Nanobody substitutions against a HIT domain-containing protein

The target is a HIT domain-containing protein from an Acetobacteraceae bacterium.

Target sequence: MVTPYDPNNIFAKIIKGAIPAKIIARNEYAIAFYNIQPQAKFHALVIPTGPYRNFSDFNVNASPKEHHAFWNLTQEVASLLEEHYLEETKDKNLAGFRLITNKGPASGQEVEHFHVHILGGEKLASLNTKA

Starting nanobody, numbered sequentially along the chain: QVQLQESGGGLVQAGGSLRLSCAASGRTSGIYWMGWFRKAPGKEREFVAAINWRDGSTYYADSVKGRFAFSRDNAKNTVYLQMNSLKPEDTAVYYCVASLRLLISINTESDYDYWGQGTQVTVSS

Co-folded model of the target and the binder:
């Protein structure tokens, strides 16, 4: 049973301009903005403007133009991060990034609008922390 | 250390067009972002548009998307805001802004280091 997309989720509200976000960059089909509760020195979210619940929904149902726009914006933000932290630290080993996307409760997905986290600006914790 | 000078403001009828210019001078080699904010009477300043100086990518507030076009002249340290289909709610003082920081929030006033004096745009109904 597939849960329908909820057009009132917080990311949909950001897309509509109903709540504010600190914008890094955007294009016709995607928006990048800073996470309000960062988990690393740099923590951004990239979202498509279309109504896709998760990675699987986006991958199967988004158009070629939407795919191109979304991943180009993701690359653009990652490049800004790399350039900034290389210049700030003078150490390319601290300019890397991690991309994370979550689907479903087991992964910790809380907002059912597809998003990719971009984390960086410091040495990041282990890929997965065991409780 | 960076000076910004706006020009091109004025009075225009609703539905009309204006082109704003902003010339940067001084120590301009470090600019990563240029943009426009506006201040309408009784309202806080709001983001209008930004351009990434290095690759020319442009970004717009939702209220102006599709009507305004931001561009640069690579040779002159000058940016332009073409404003089409103007509405009375576009009436404001428009400020050219610049940031020397690569990682900013493009719609956050405090992330811009330099501000012009402003140019008045008035759109009559």
């Amino acid at each position: 049973m597939v849960t329908p997309y909820d057009p009132n989720n917080i990311f949909a509200k950001i897309i509509k301009g109903a709540i504010p976000a600190k914008i890094i960059a955007r294009n016709e089909y995607a928006i990048a903005f800073y996470n309000i509760q960062p988990q690393a020195k740099f923590h951004a979210l990239v979202i498509p403007t279309g109504p896709y619940r998760n990675f699987s929904d986006f991958n199967v149902n988004a158009s070629p133009k939407e795919h191109h726009a979304f991943w180009n914006l993701t690359q653009e933000v990652a490049s800004l991060l790399e350039e900034h932290y290389l210049e700030e630290t003078k150490d390319k080993n601290l300019a890397g990034f991690r991309l994370i996307t979550n689907k479903g409760p087991a992964s910790g997905q809380e907002v059912e609008h597809f998003h990719v986290h971009i984390l960086g600006g410091e040495k990041l914790a282990s890929l997965n922390t065991k409780a | 250390q960076v000076q910004l000078q706006e020009s091109g403001g004025g009075l225009v009828q609703a539905g009309g067009s204006l082109r704003l210019s902003c010339a940067a001078s001084g120590r301009t080699s470090g600019i990563y972002w240029m943009g426009w904010f506006r201040k309408a009477p009784g309202k806080e300043r709001e983001f209008v548009a930004a351009i990434n100086w290095r690759d020319g990518s442009t970004y717009y507030a939702d209220s102006v998307k599709g009507r305004f076009a931001f561009s640069r002249d690579n040779a002159k340290n000058t940016v332009y805001l073409q404003m089409n289909s103007l509405k009375p709610e576009d009436t404001a003082v428009y400020y050219c802004v610049a940031s020397l920081r690569l990682l900013i929030s493009i719609n956050t006033e405090s992330d811009y280091d330099y501000w012009g004096q402003g140019t008045q745009v008035t759109v009559s109904s």

All structures and outcomes here are computed predictions, and none has been tested by experiment.

1. With L102I/L103I, the binder may well bind the target much as the starting design does. In CDR3, L102 packs against target L80, E83 and H84, and L103 against F42, L80, H84 and Y85. I102 trades L80 for E87, and I103 trades Y85 for I24. Hydrogen bonds from binder Y59 to target E76 and from the I104 backbone to target Y34 disappear. Isoleucine keeps leucine's size and hydrophobicity, which may explain the tolerance. The starting design remains the reference.

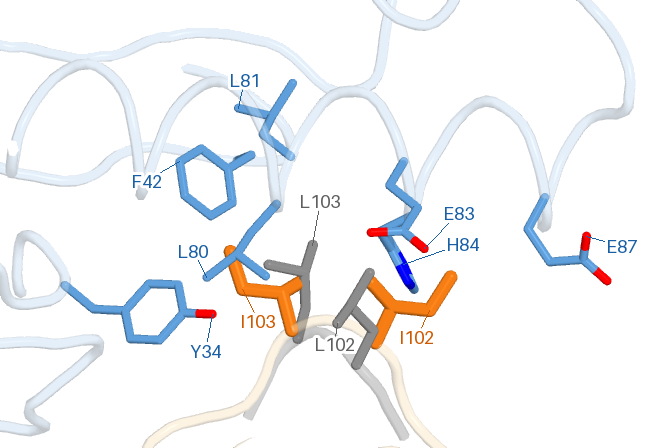
L102I and L103I near target F42, L80, E83 and H84, with old side chains gray, new ones orange and target residues blue. These views use one predicted model apiece and draw its polar contacts as dashes; the text goes by what most predictions agree on, which may be fewer bonds.

2. It seems that Y59N/I104W, placed in the reference, is highly unfavorable to predicted binding. Binder Y59, in CDR2, lies against target A25 and R26 and hydrogen-bonds to E76, while the I104 backbone bonds to target Y34. The mutant cannot be placed reliably, so its contacts are unknown. Asparagine lacks the ring and reach of tyrosine, and tryptophan may crowd CDR3; either could be responsible.

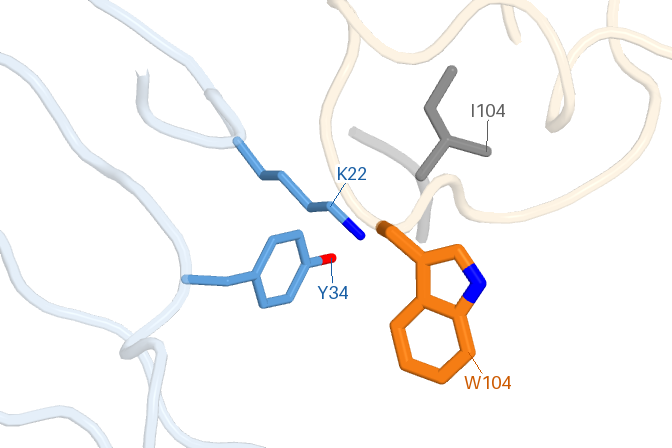
I104W near target K22 and Y34, with the mutant overlaid on the reference pose.

3. With Y59W/T108D, the modelled complex seems more loosely bound, and its arrangement is uncertain. Tryptophan keeps an aromatic ring at binder position 59 but lacks the hydroxyl that can bond to target E76. T108, in CDR3, only grazes target K22, and an aspartate that might attract this lysine brings no net benefit. The pair is dropped.

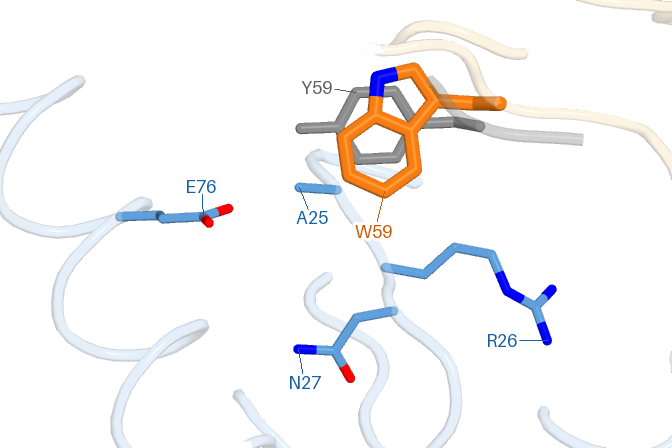
Y59W near target A25, R26 and E76.

4. Where N52R/T58Y is made, the binder's predicted affinity climbs. In CDR2, N52 only brushes target L80, whereas R52 packs against L80 and E76 and forms a salt bridge with E76. Arginine's long, positively tipped side chain suits a hydrophobic residue beside an acid. Binder position 58 has no stable target contact before or after, and the I104 backbone bond to target Y34 is lost. R52 is the likelier contributor, though it is not tested alone. This mutant becomes the reference.

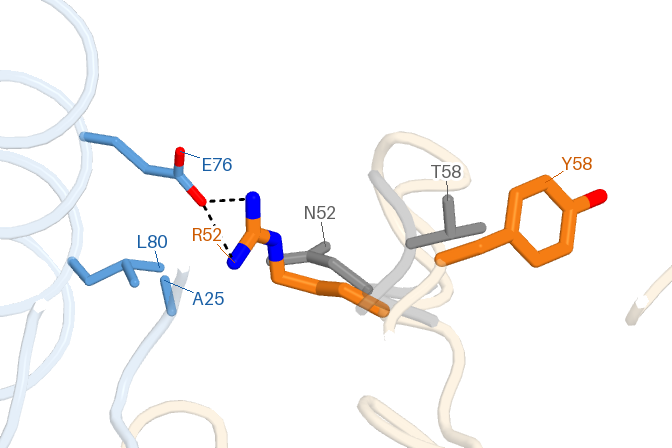
N52R and T58Y, shown with target A25, E76 and L80.

5. With R52N/S110Y, the binder is predicted to bind far less avidly, and no dependable binding mode emerges. Reverting to asparagine removes the charge and reach that R52 brings to target E76 and L80. The starting design does dock with N52, however, so the added tyrosine may also matter. S110, in CDR3, has no lasting target contact that would explain such an effect.

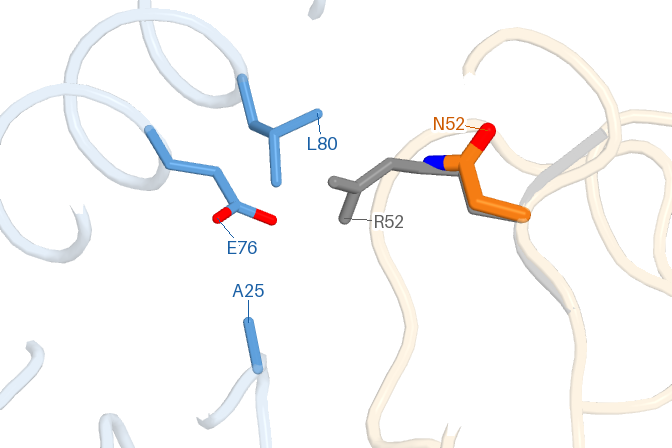
R52N near target A25, E76 and L80, superimposed on the reference pose.

6. L103G/S105P appears strongly unfavorable to binding in the model, which leaves the complex unresolved. In the reference, L103 packs against target F42 and H84, while S105 lies against target K22 and Y34 and hydrogen-bonds to the I23 backbone. Glycine removes the hydrophobic side chain. Proline has neither a hydroxyl nor a backbone NH to donate, and it restricts the loop. Both plausibly weaken the hold of CDR3.

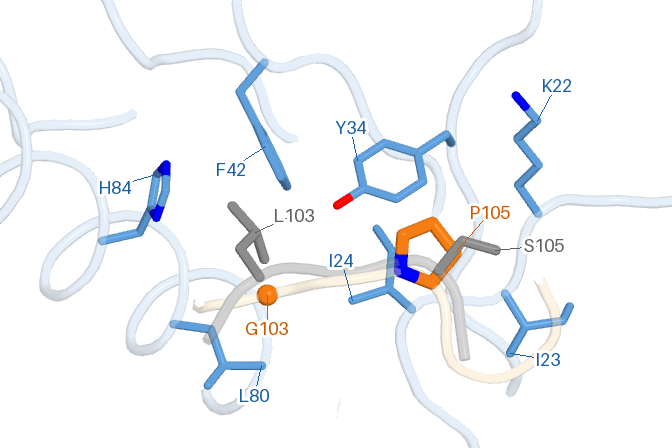
L103G and S105P near target K22, I23, Y34, F42 and H84, overlaid on the reference pose.

7. With S105R/N107Q, the predicted complex seems much more loosely bound. Binder S105 bonds to the backbone of target I23, and N107 bonds to the backbones of A21 and I23 while packing against I23. The mutant's position is too uncertain to assign contacts. Such bonds depend on exact spacing, so even glutamine's extra methylene could upset them, and arginine adds both bulk and a positive charge near target K22.

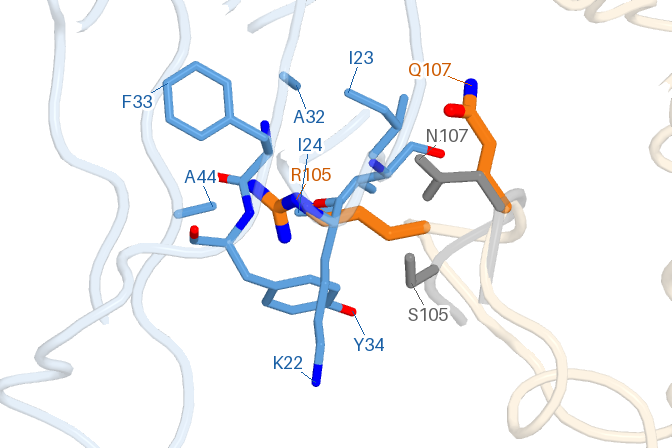
S105R and N107Q near target K22, I23 and Y34, placed on the reference pose.

8. Where R52W/S105M is made, computed affinity drops sharply, and the model finds no convincing placement. Tryptophan cannot reproduce the salt bridge from binder R52 to target E76. Methionine replaces the small, polar S105 with a longer, nonpolar chain beside the target's I23 backbone. Polar contacts in both CDR2 and CDR3 are thus at risk, and their shares of the loss cannot be separated.

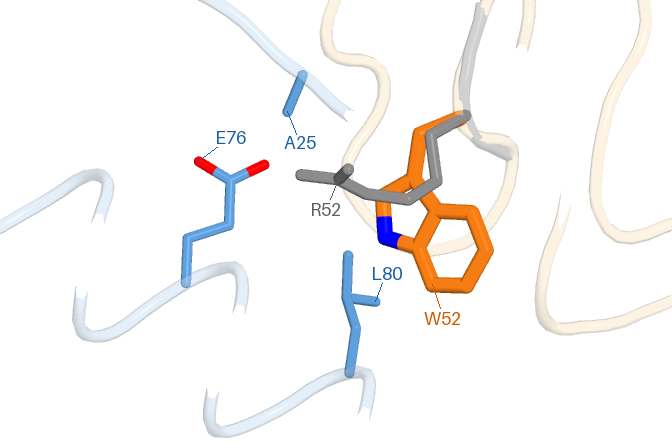
R52W near target A25, E76 and L80, superimposed on the reference pose.

9. With N107R/T108K, the binder is expected to bind far less avidly. Arginine replaces the short amide that bonds to the backbones of target A21 and I23, and lysine replaces a threonine that lightly touches target K22. No trustworthy arrangement results. Lost hydrogen-bond geometry and repulsion from target K22 and R26 are both plausible causes.

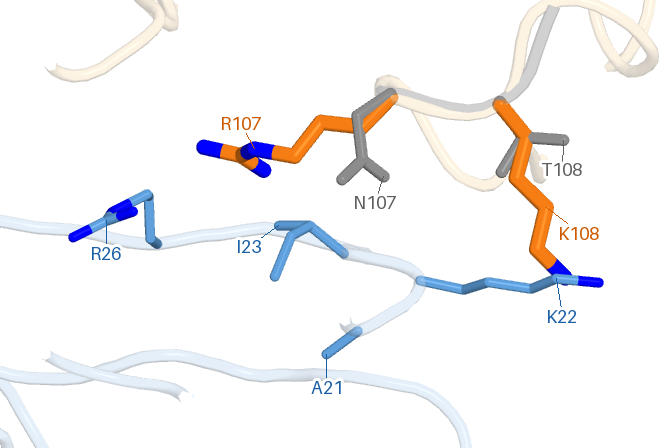
N107R and T108K near target A21, K22, I23 and R26, overlaid on the reference pose.

10. It seems that L102T/L103F is very unfavorable to predicted binding, with the mutant's docking left in doubt. In the reference, L102 rests against target L80 and E83, and L103 against F42 and H84. Threonine offers less hydrophobic surface to the target helix, while a rigid phenyl ring may fit poorly where leucine sits.

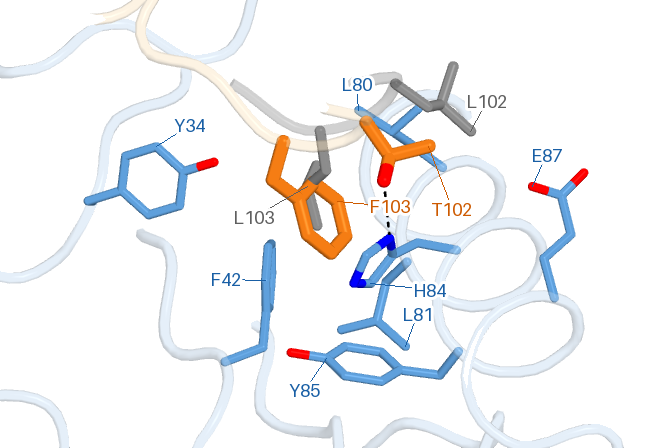
L102T and L103F near target F42, L80, H84 and Y85.

11. With L103M/S105P, the computed complex seems far more loosely bound and has no well-defined geometry. Methionine is a milder replacement for binder L103 than glycine and could in principle still reach target F42 and H84. The shared S105P makes proline beside the target's I23 backbone a suspect here and in mutant 6, although neither isolates it.

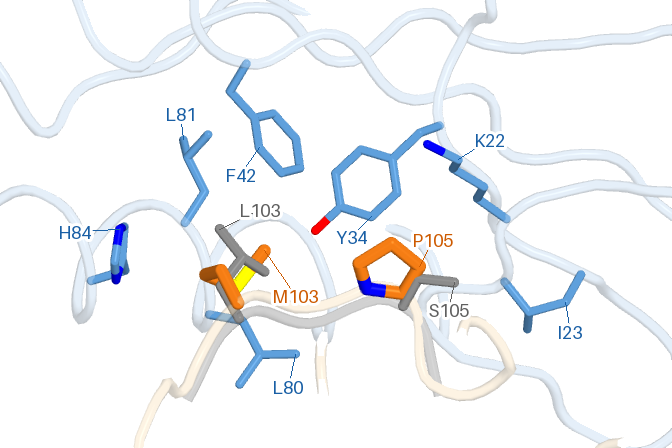
L103M and S105P near target K22, I23, F42 and H84.

12. Where L103F/S105L is made, predicted affinity falls steeply. Phenylalanine enlarges the binder side chain facing target F42 and H84, and leucine removes the serine hydroxyl near target I23 while adding bulk beside K22 and Y34. The model cannot settle on a complex. Extra hydrophobic surface appears to be no substitute for fit along this part of CDR3.

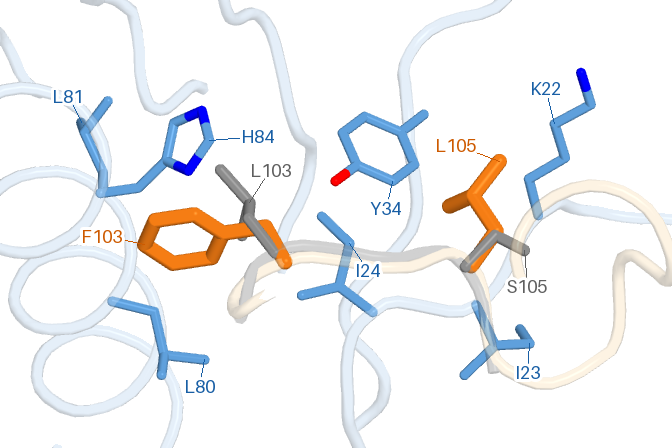
L103F and S105L near target K22, I23, Y34 and H84, placed on the reference pose.

13. With L102P/I106L, the binder may well bind much less avidly, and its predicted position is unreliable. L102 covers target L80 and E83. I106 packs against target I23 and pairs with it backbone to backbone, as neighboring β-strands do. Proline could bend CDR3, and leucine favors an extended backbone less than β-branched isoleucine does, so a change in loop shape is one possible explanation.

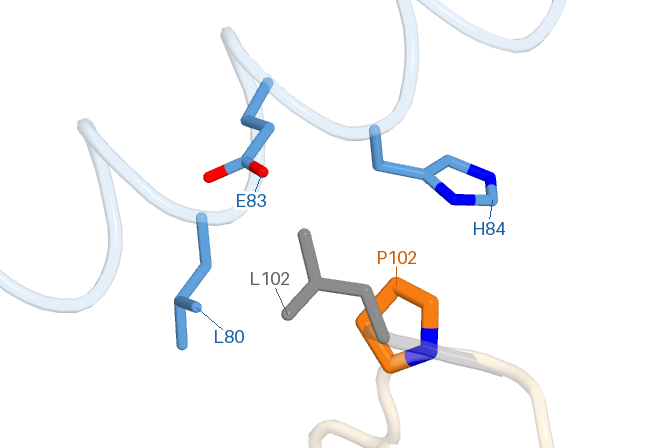
L102P near target L80, E83 and H84, overlaid on the reference pose.

14. It seems that Y32K/W33L, in CDR1, is favorable to predicted binding. Y32 has no stable target contact, while K32 just reaches target E88. W33 grazes target I24, and L33 makes no lasting contact. Elsewhere, binder R52 stops packing against E76 and gains a hydrogen bond to the target's I24 backbone, and the L102 backbone gains one to target E88. The benefit may be partly indirect, with less aromatic bulk letting nearby loops settle and lysine complementing the acidic helix. This mutant becomes the reference.

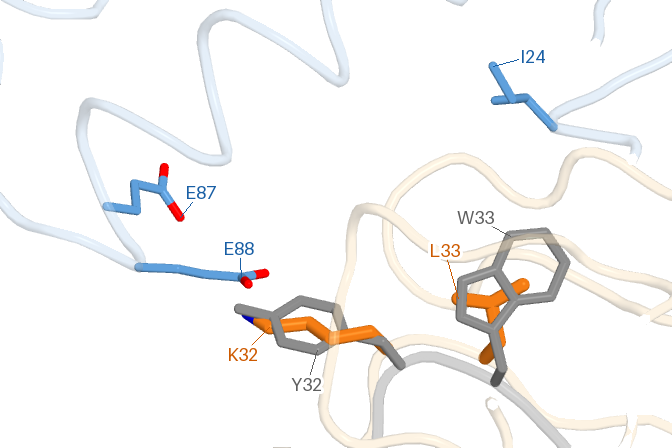
Y32K and W33L, shown with target I24, E87 and E88.

15. With L103V/I104F, the modelled complex seems more loosely bound. L103 now packs against target F42, L80, L81 and H84; the shorter valine keeps the others but misses L81. F104, like I104, only skims target I23, I24 and Y34. Binder L102 gains packing against H84 but loses its backbone bond to E88. Shallower filling of the hydrophobic site may contribute, and the added ring makes no compensating contact.

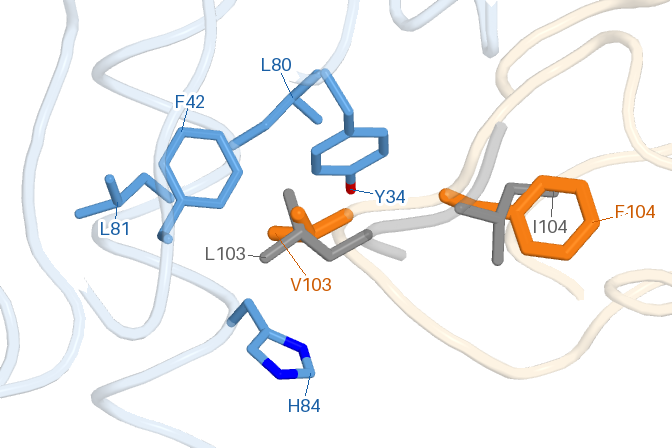
L103V and I104F near target Y34, F42, L80, L81 and H84.

16. Where L102E/L103F is made, computed affinity drops a long way. E102 still touches target L80 but loses leucine's packing against E83 and the backbone bond to E88. F103 keeps F42 and H84 but loses L80 and L81. A carboxylate is probably unwelcome beside target E83, E87 and E88. L103F has now fared badly with three different partners, which suggests, without proving, that the ring fits poorly.

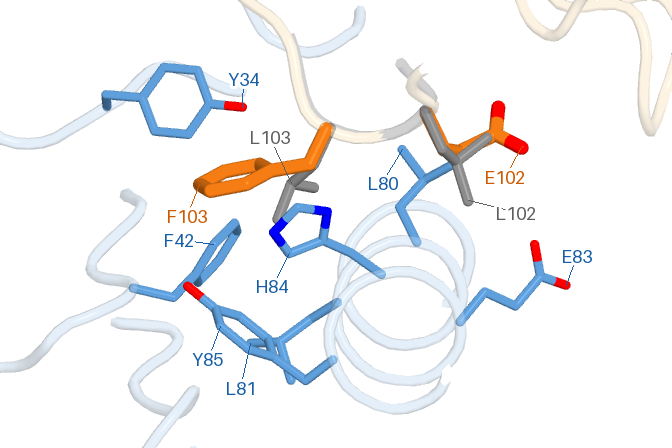
L102E and L103F near target F42, L80, L81, E83 and H84.

17. With D55S/L102V, the binder is predicted to bind more avidly. In CDR2, D55 sits close to the like-charged target E76; S55 removes that charge and makes no stable contact. V102 keeps the packing against target L80 and E83 and the backbone bond to E88, and also packs against H84 and E88. Binder K32 gains a salt bridge with E83 and packs against E88. Less repulsion and a closer fit to the helix may both help. This mutant becomes the reference.

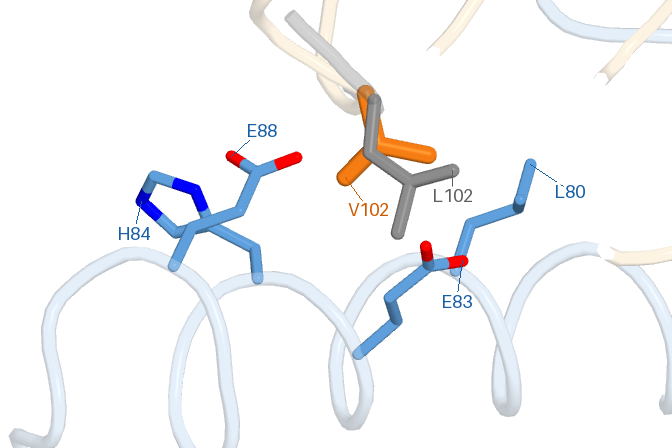
L102V near target L80, E83, H84 and E88.

18. R52L/I104T appears highly unfavorable to predicted binding. R52 bonds to the target's I24 backbone and packs against L80, whereas L52 only brushes A25, E76 and L80. T104 restores the backbone bond to target Y34, and S55 gains a bond to E76. However, the salt bridges from binder R54 to target E87 and from D62 to R26 are lost, as is K32's packing against E88, and binder K65 approaches the like-charged R26. The spread of changes suggests that the binder shifts, perhaps because R52 no longer anchors it.

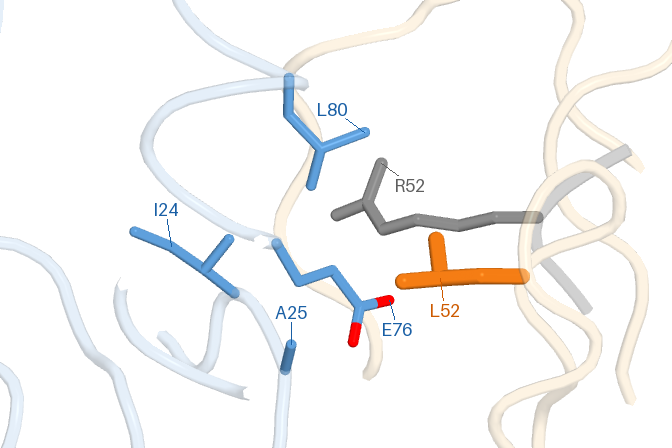
R52L near target I24, A25, E76 and L80.

The best design is mutant 17, which carries Y32K/W33L/N52R/D55S/T58Y/L102V. It is predicted to bind far better than the starting design, with a confidently modelled interface.

Final sequence: QVQLQESGGGLVQAGGSLRLSCAASGRTSGIKLMGWFRKAPGKEREFVAAIRWRSGSYYYADSVKGRFAFSRDNAKNTVYLQMNSLKPEDTAVYYCVASLRVLISINTESDYDYWGQGTQVTVSS

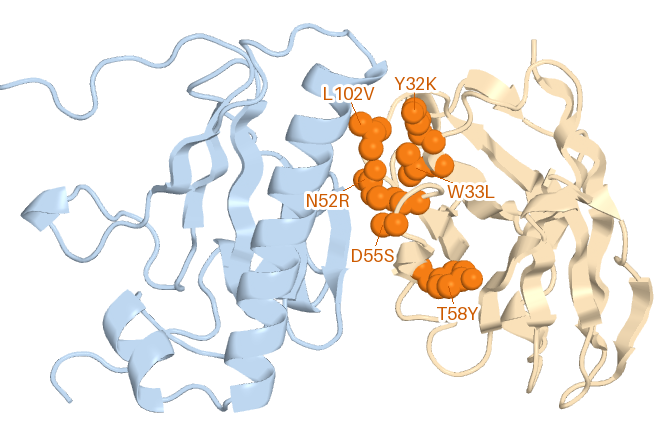
The whole final complex, with the target pale blue, the binder pale orange and side chains that differ from the start as orange spheres.

Substitutions come in pairs throughout, so preferences at single positions are inferences. At the target's hydrophobic site, the predictions favor aliphatic side chains of the right size. Leucine at binder position 103 reaches F42, L80, L81 and H84, and compact valine at 102 lies along the helix. Isoleucine is tolerated at both in the starting background. Mutants with glycine, valine, methionine or phenylalanine at 103, or threonine, proline or glutamate at 102, fare worse.

Along target A21 to I23, the predictions favor keeping binder S105, I106 and N107, which hydrogen-bond to the exposed backbone. Longer side chains, positive charges and proline are best avoided in this stretch, and no mutant that replaces I104 improves on its reference.

Around the acidic helix, the predictions favor basic or neutral polar binder residues. K32 pairs with target E83 and R54 with E87, while S57 and Y59 bond to E76, with the Y59 ring also resting on A25 and R26. Position 52 appears to need arginine's reach and hydrogen bonding to span target L80 and the I24 backbone. Acidic side chains seem ill suited to binder positions 55 and 102, whereas framework D62 is well placed opposite target R26.